User: This site on the molybdopterin synthase sulfur carrier subunit from Planctomycetota mixes charged arginines with oily side chains. How can a nanobody accommodate both?

Target: MEVQVRLFAGFREGRFNRRAVEVPDGSCLGDLFEQLDLPKGRATIRMVNGRHAELDCPLAADDVVAIFPAIAGG

Starting nanobody: QVQLVESGGGLVQAGGSLRLSCAASGSISDDDFMGWYRQAPGKQRELVAAIILGGIIQYADSVKGRFTLSRDNAKNTVYLQMNSLKPEDTAVYYCNVESDEDYWGQGTQVTVSS

Predicted starting complex, target first:
């Protein structure tokens, strides 16, 4: 299935800004993170269809996913 | 294509305030990112404050409580109100818009003297 993925800030570097991404049927947001080599253990802002989502959120075809790195102190 | 116009930088004494503006021309959606980075001499560029244009705002820990980001959707403009300025805030401040493409302003110098 395909989902629409938008990446922001440092997540764009070496990747893409917006892309239709193919994932296996039954994938969750965490599977997408792994496929895109995004950090799971770092704080992130995750949106699926305009709503905050956790990594265990199941994905459906044509979902719109937006992923931001959280701004964290050092 | 988006063009960015920055304003509001300058020289200010410690404890003072400045307000930066960044006006974007062209098409920007509510899911786009708009915000401010800064780069001090000899340092890496750092994200200071940003709004996802649907309303999520983030701040670097070093500026929380002192800086306030806001936007005027009718003008496609974000503002950075910088209060209680410190010499450590001295940097070139860059406006950034992240839509399908990345757009950057030319930078505006902020200098905080003690």
């Amino acid at each position: 299935m395909e989902v629409q993925v938008r990446l922001f800030a440092g997540f764009r570097e070496g990747r893409f800004n917006r892309r239709a991404v193919e994932v296996p049927d039954g994938s969750c947001l965490g599977d997408l993170f792994e496929q895109l080599d995004l950090p799971k253990g770092r704080a992130t802002i995750r949106m699926v269809n305009g709503r905050h989502a956790e990594l265990d959120c199941p994905l459906a075809a044509d979902d719109v996913v937006a992923i931001f790195p959280a701004i964290a102190g050092g | 294509q988006v063009q960015l116009v920055e304003s509001g930088g300058g020289l200010v004494q410690a404890g003072g305030s400045l307000r930066l503006s960044c006006a974007a021309s062209g098409s920007i959606s509510d899911d786009d990112f708009m915000g401010w980075y800064r780069q001090a001499p000899g340092k890496q560029r750092e994200l200071v404050a940003a709004i996802i244009l649907g309303g999520i705002i983030q701040y670097a820990d070093s500026v929380k409580g002192r800086f306030t980001l806001s936007r005027d959707n009718a003008k496609n403009t974000v503002y950075l109100q910088m209060n209680s300025l410190k010499p450590e805030d001295t940097a070139v401040y860059y406006c950034n818009v992240e839509s399908d493409e990345d757009y950057w302003g030319q930078g505006t110098q902020v200098t905080v003297s003690s």

Expert: Burying oily surface is favorable, but a charge stripped of water needs a partner. All structures and binding effects here are computed, not measured. Each candidate is compared with the parent sequence, the best design so far, and numbering is sequential rather than by antibody convention.

User: What do Asp31Asn and Asp32Asn do in the binder's CDR1?

Expert: The Asp31 backbone hydrogen-bonds to target Arg6, with which Asp32 forms a salt bridge. Computed binding holds about level, so the parent sequence stays. Both links disappear, but Asn32 rests against target Phe8, perhaps compensating.

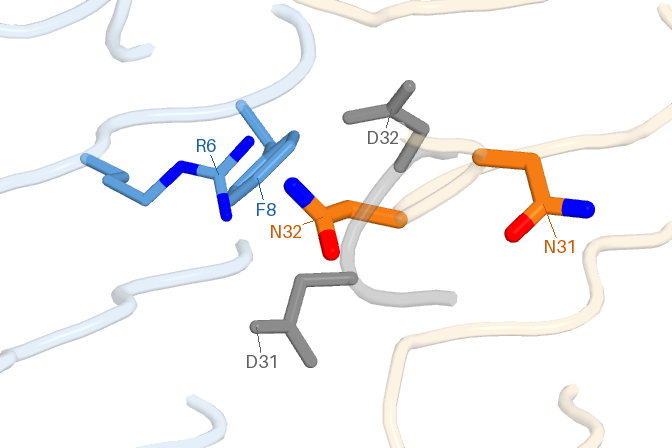
Asp31Asn and Asp32Asn near target Arg6 and Phe8, with old side chains gray, new ones orange and target residues blue. Each close-up shows one of several predicted models, with close polar atoms joined by dashes; the text goes by what most predictions agree on, which may be fewer bonds.

User: And Asp32Gln with Tyr59Lys?

Expert: Asp32 pairs with target Arg6, while Tyr59 in CDR2 grazes target Ile71. Computed binding goes down. No reliable pose emerges, so contacts cannot explain why.

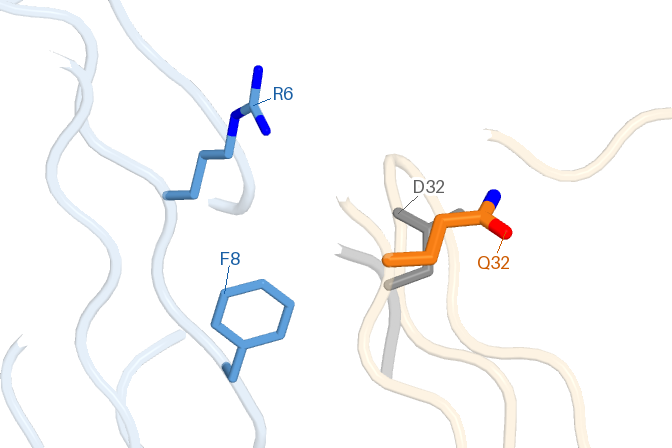
Asp32Gln beside target Arg6 and Phe8.

User: What about Asp31Ile with Leu53Ala?

Expert: Asp31 has its backbone bond to target Arg6, and Leu53 in CDR2 lacks a steady partner. Computed binding is essentially unchanged. Ile31 loses contact and Ala53 brushes target Met47 and Phe68, while added packing elsewhere may offset the lost bond.

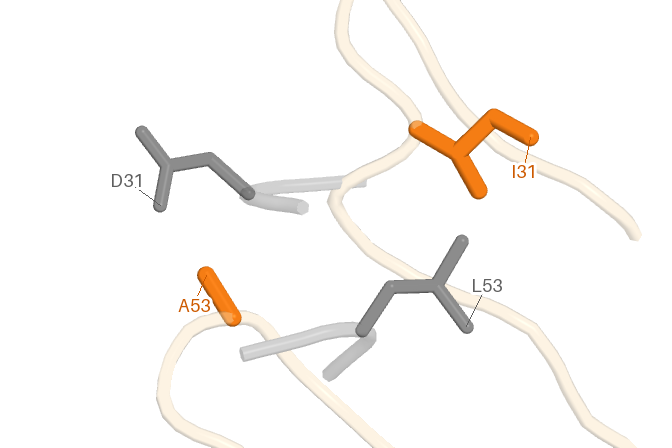
Asp31Ile and Leu53Ala, with the old binder overlaid on the new pose.

User: How do Phe33Leu and Glu98Asp fare?

Expert: Phe33 in CDR1 lies against target Phe8 and Phe68. Glu98 in CDR3 bonds to the target's Ala9 backbone and pairs with its Arg12. Computed binding goes up sharply, making this candidate the parent sequence.

Both new residues keep those partners, and Asp98 adds target Phe8. The pose shifts: binder Asp31 and Asp32 now each bridge to target Arg6 and Arg18, while some packing on target Ile71 is lost. The smaller side chains may let the acidic loops settle better, though neither substitution can take sole credit.

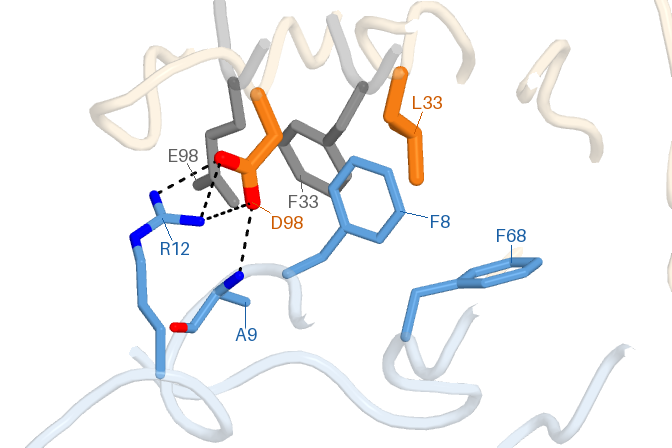
Phe33Leu and Glu98Asp among target Phe8, Ala9, Arg12 and Phe68.

User: What happens with Leu53His and Ile56Gly in CDR2?

Expert: In this pose, Leu53 touches target Val64 and Ala66, and Ile56 meets target Gly50. Computed binding goes up, and both substitutions carry forward. His53 has no lasting contact and Gly56 only skims target Met47 and Gly50, but binder Leu47 and Ala50 reach target Phe68. Less bulk may let these residues approach.

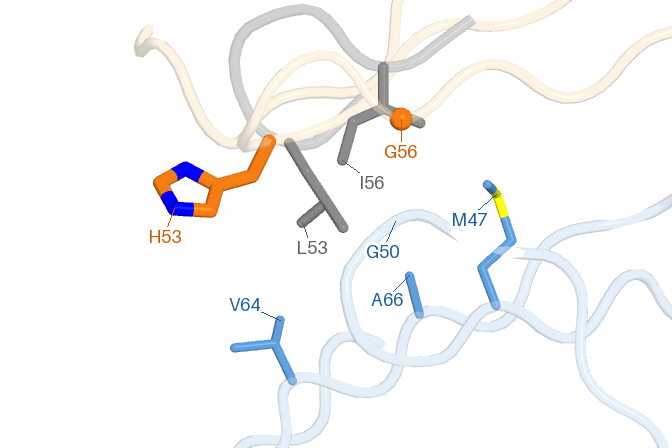
Leu53His and Ile56Gly near target Met47, Gly50, Val64 and Ala66.

User: And Asp32Glu with Ile52Asp?

Expert: Asp32 bridges target Arg6 and Arg18, while Ile52 in CDR2 contacts target Phe8 and Met47. Computed binding drops steeply, leaving no dependable pose. A polar group beside oily residues is plausibly costly, although the longer acid at 32 could also contribute.

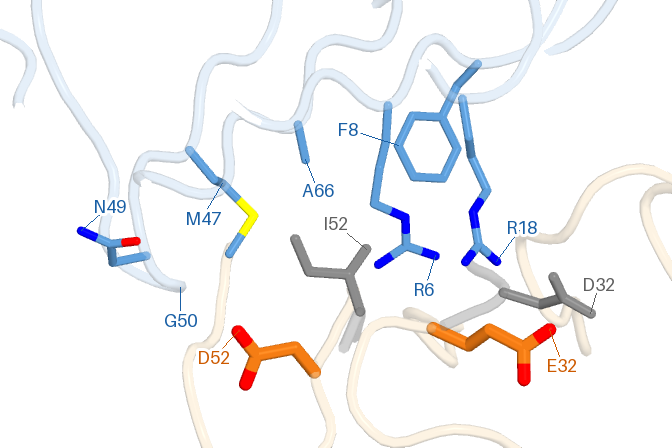
Asp32Glu and Ile52Asp with target residues including Arg6, Phe8, Arg18 and Met47.

User: What of Leu33Met with Ile57His?

Expert: Leu33 sits against target Phe8 and Phe68, and Ile57 in CDR2 grazes target Met47 and Gly50. This pair sends computed binding down. The new residues keep the same partners, so the contacts leave the decline unexplained.

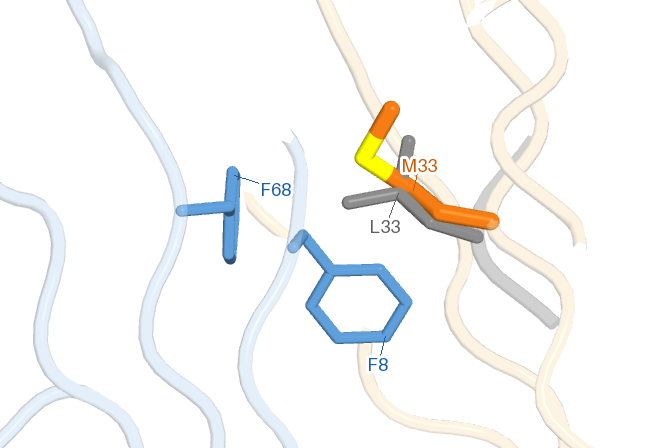
Leu33Met beside target Phe8 and Phe68.

User: How about Gly56Pro with Asp98Glu?

Expert: Gly56 skims target Met47 and Gly50, while Asp98 engages target Phe8, Ala9 and Arg12. Computed binding goes far down, and the pose is uncertain. Proline may constrain CDR2, or glutamate may be too long for the shifted arrangement.

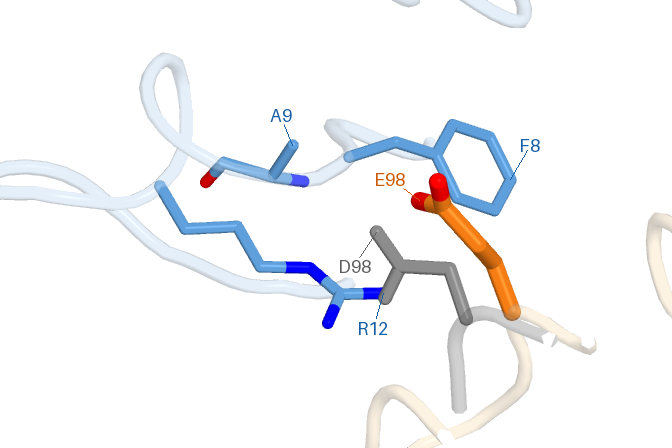
Asp98Glu near target Phe8, Ala9 and Arg12.

User: And Asp98Thr with Glu101Ile in CDR3?

Expert: Asp98 bonds to target Ala9 and Arg12, whereas Glu101 only brushes that arginine. There is a large fall in computed binding. Ile101 stays peripheral, Thr98 keeps only target Phe8, and binder Asp32 loses its salt bridges. Removing the carboxylate at 98 is the likelier cause, though it is not isolated.

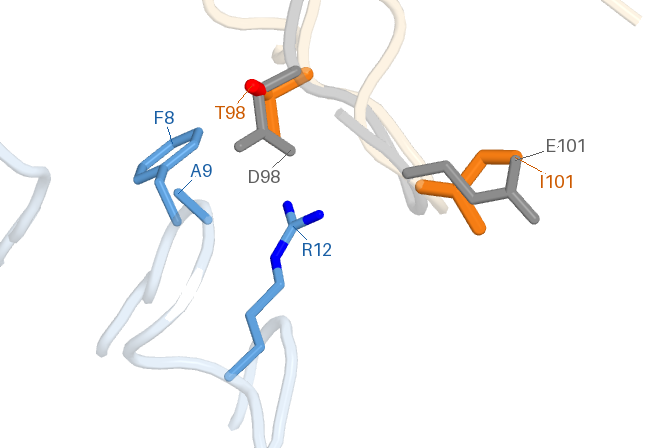
Asp98Thr and Glu101Ile with target Phe8, Ala9 and Arg12.

User: What do Asp31Asn and Asp98Glu do together?

Expert: Asp31 pairs with target Arg6 and Arg18, and Asp98 with target Arg12. Computed binding goes down heavily. Asn31 makes only glancing contacts, and Glu98 retains the bond to target Ala9 but loses the salt bridge. That suggests reach matters as well as charge in this pose.

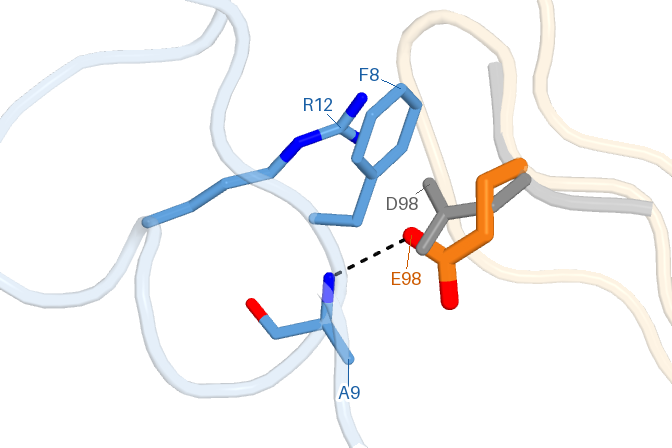
Asp98Glu alongside target Phe8, Ala9 and Arg12.

User: How do Asp32Lys and Ile52Ser fare?

Expert: Asp32 forms salt bridges with target Arg6 and Arg18, and Ile52 leans on target Phe8 and Met47. Computed binding goes down sharply, with no trustworthy pose. Lysine would probably repel the arginines, and serine offers little nonpolar surface.

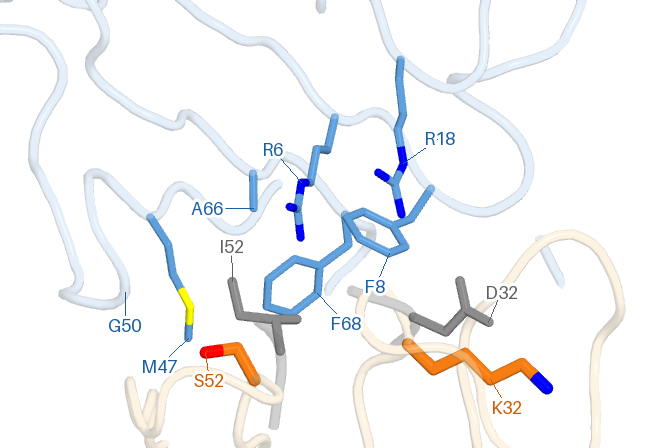
Asp32Lys and Ile52Ser with target residues including Arg6, Phe8, Arg18 and Met47.

User: What about Gln58Tyr with Ser99Thr?

Expert: Gln58 in CDR2 lies on target Ile45, Met47 and Phe68, and the Ser99 backbone in CDR3 bonds to target Arg6. Computed binding rises, giving a new parent sequence. Both keep their partners, and Tyr58 adds target His52. The broad ring may cover this largely nonpolar patch better, though Thr99 could contribute too.

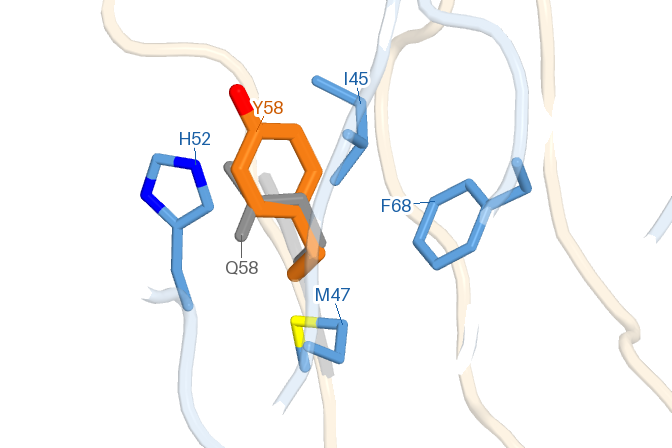
Gln58Tyr beside target Ile45, Met47, His52 and Phe68.

User: And Tyr58Ile with Thr99Ser?

Expert: Tyr58 covers that patch, and the Thr99 backbone bonds to target Arg6. With this candidate, computed binding goes down. Ile58 and Ser99 keep the same partners, so the contacts do not reveal whether the lost ring or the lost methyl group matters more.

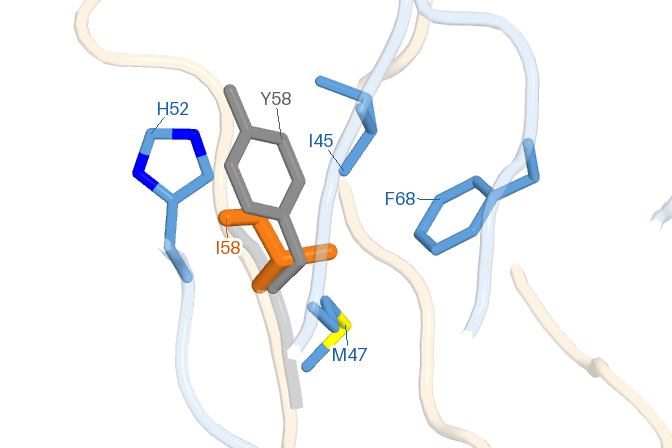
Tyr58Ile beside target Ile45, Met47, His52 and Phe68.

User: What happens with Leu33Val and Gly56Trp?

Expert: Leu33 touches target Phe8 and Phe68, while Gly56 brushes target Met47 and Gly50. Computed binding goes down a long way. Val33 keeps only target Phe8, and Trp56 rests on target Asn49 and Gly50. Valine may be too short to reach both rings, and tryptophan may crowd the approach of CDR2.

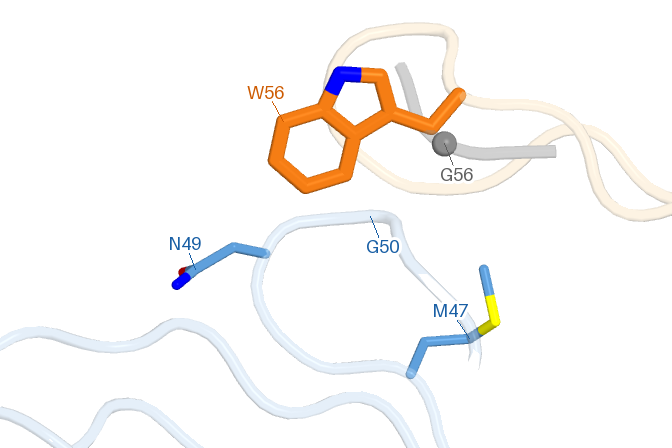
Gly56Trp near target Met47, Asn49 and Gly50.

User: How about Asp32Asn with Asp100Asn?

Expert: Asp32 pairs with target Arg6 and Arg18. Asp100 in CDR3 hydrogen-bonds to target Asn17 and bridges to target Arg18. The result is a steep drop in computed binding. Neither asparagine holds a steady contact, and binder Asp31 and Thr99 lose their backbone bonds to target Arg6. Asparagine is about the size of aspartate, which points to lost charge as the cause. Asn32 is tolerated alongside Asn31 in the starting design, perhaps because that pose relies less on these acids.

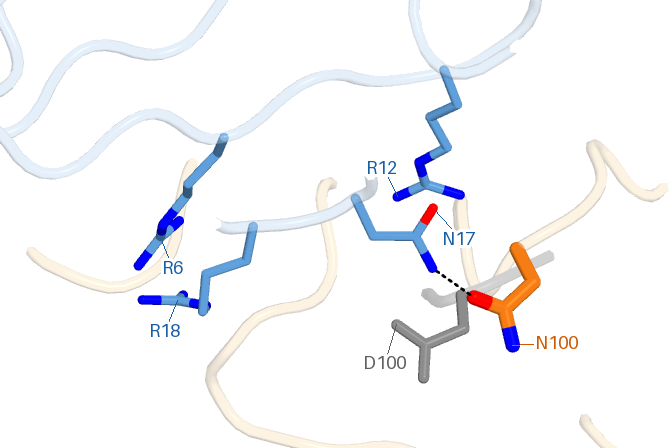
Asp100Asn among target Arg6, Arg12, Asn17 and Arg18.

User: What do Ile52Val and Asp102Thr do?

Expert: Ile52 now only grazes target Ala66, and Asp102 in CDR3 skims target Ala9 and Arg12. Computed binding goes up, and both substitutions are kept. Val52 settles against target Met47 and Phe68, while Thr102 and the binder's Thr99 backbone hydrogen-bond to target Arg12. A closer nonpolar fit, the new bonds or both could explain the gain.

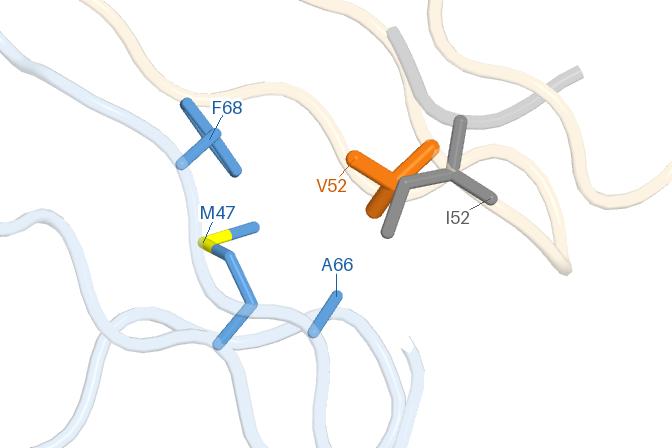
Ile52Val near target Met47, Ala66 and Phe68.

User: Which design comes out best overall?

Expert: That candidate does, with computed binding far above the start. It carries Phe33Leu, Ile52Val, Leu53His, Ile56Gly, Gln58Tyr, Glu98Asp, Ser99Thr and Asp102Thr.

Final nanobody: QVQLVESGGGLVQAGGSLRLSCAASGSISDDDLMGWYRQAPGKQRELVAAIVHGGGIYYADSVKGRFTLSRDNAKNTVYLQMNSLKPEDTAVYYCNVDTDETYWGQGTQVTVSS

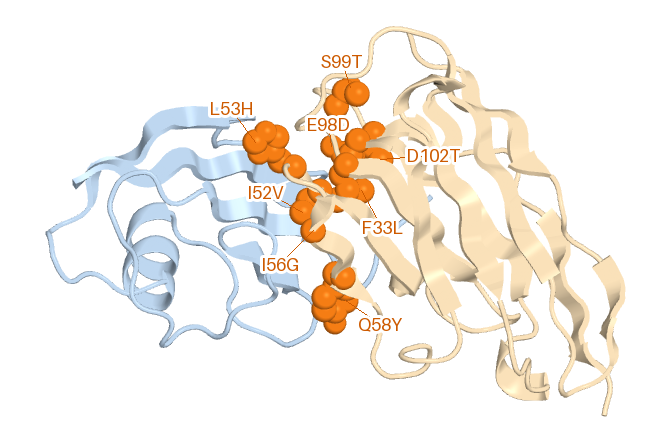
The final complex, with the target pale blue, the binder pale orange and side chains that differ from the start as orange spheres.

User: What does this target want from a binder?

Expert: The predictions favor short acids facing the arginines: binder Asp31 and Asp32 for target Arg6 and Arg18, and Asp98 for target Arg12. A neutral hydrogen-bonding side chain serves at 102. On the oily surface, they favor binder Leu33 across target Phe8 and Phe68, a compact nonpolar residue at 52, tyrosine at 58 and glycine at 56. The binder's framework helps too, with Tyr37, Arg45 and Leu47 hydrogen-bonding to the target backbone from Pro69 to Ala72.

In this pose, they disfavor neutralizing or reversing the CDR1 charges, lengthening or removing the acid at 98, a polar residue at 52, and bulk or rigidity at 56. Because every candidate pairs substitutions, each single-position preference remains an inference.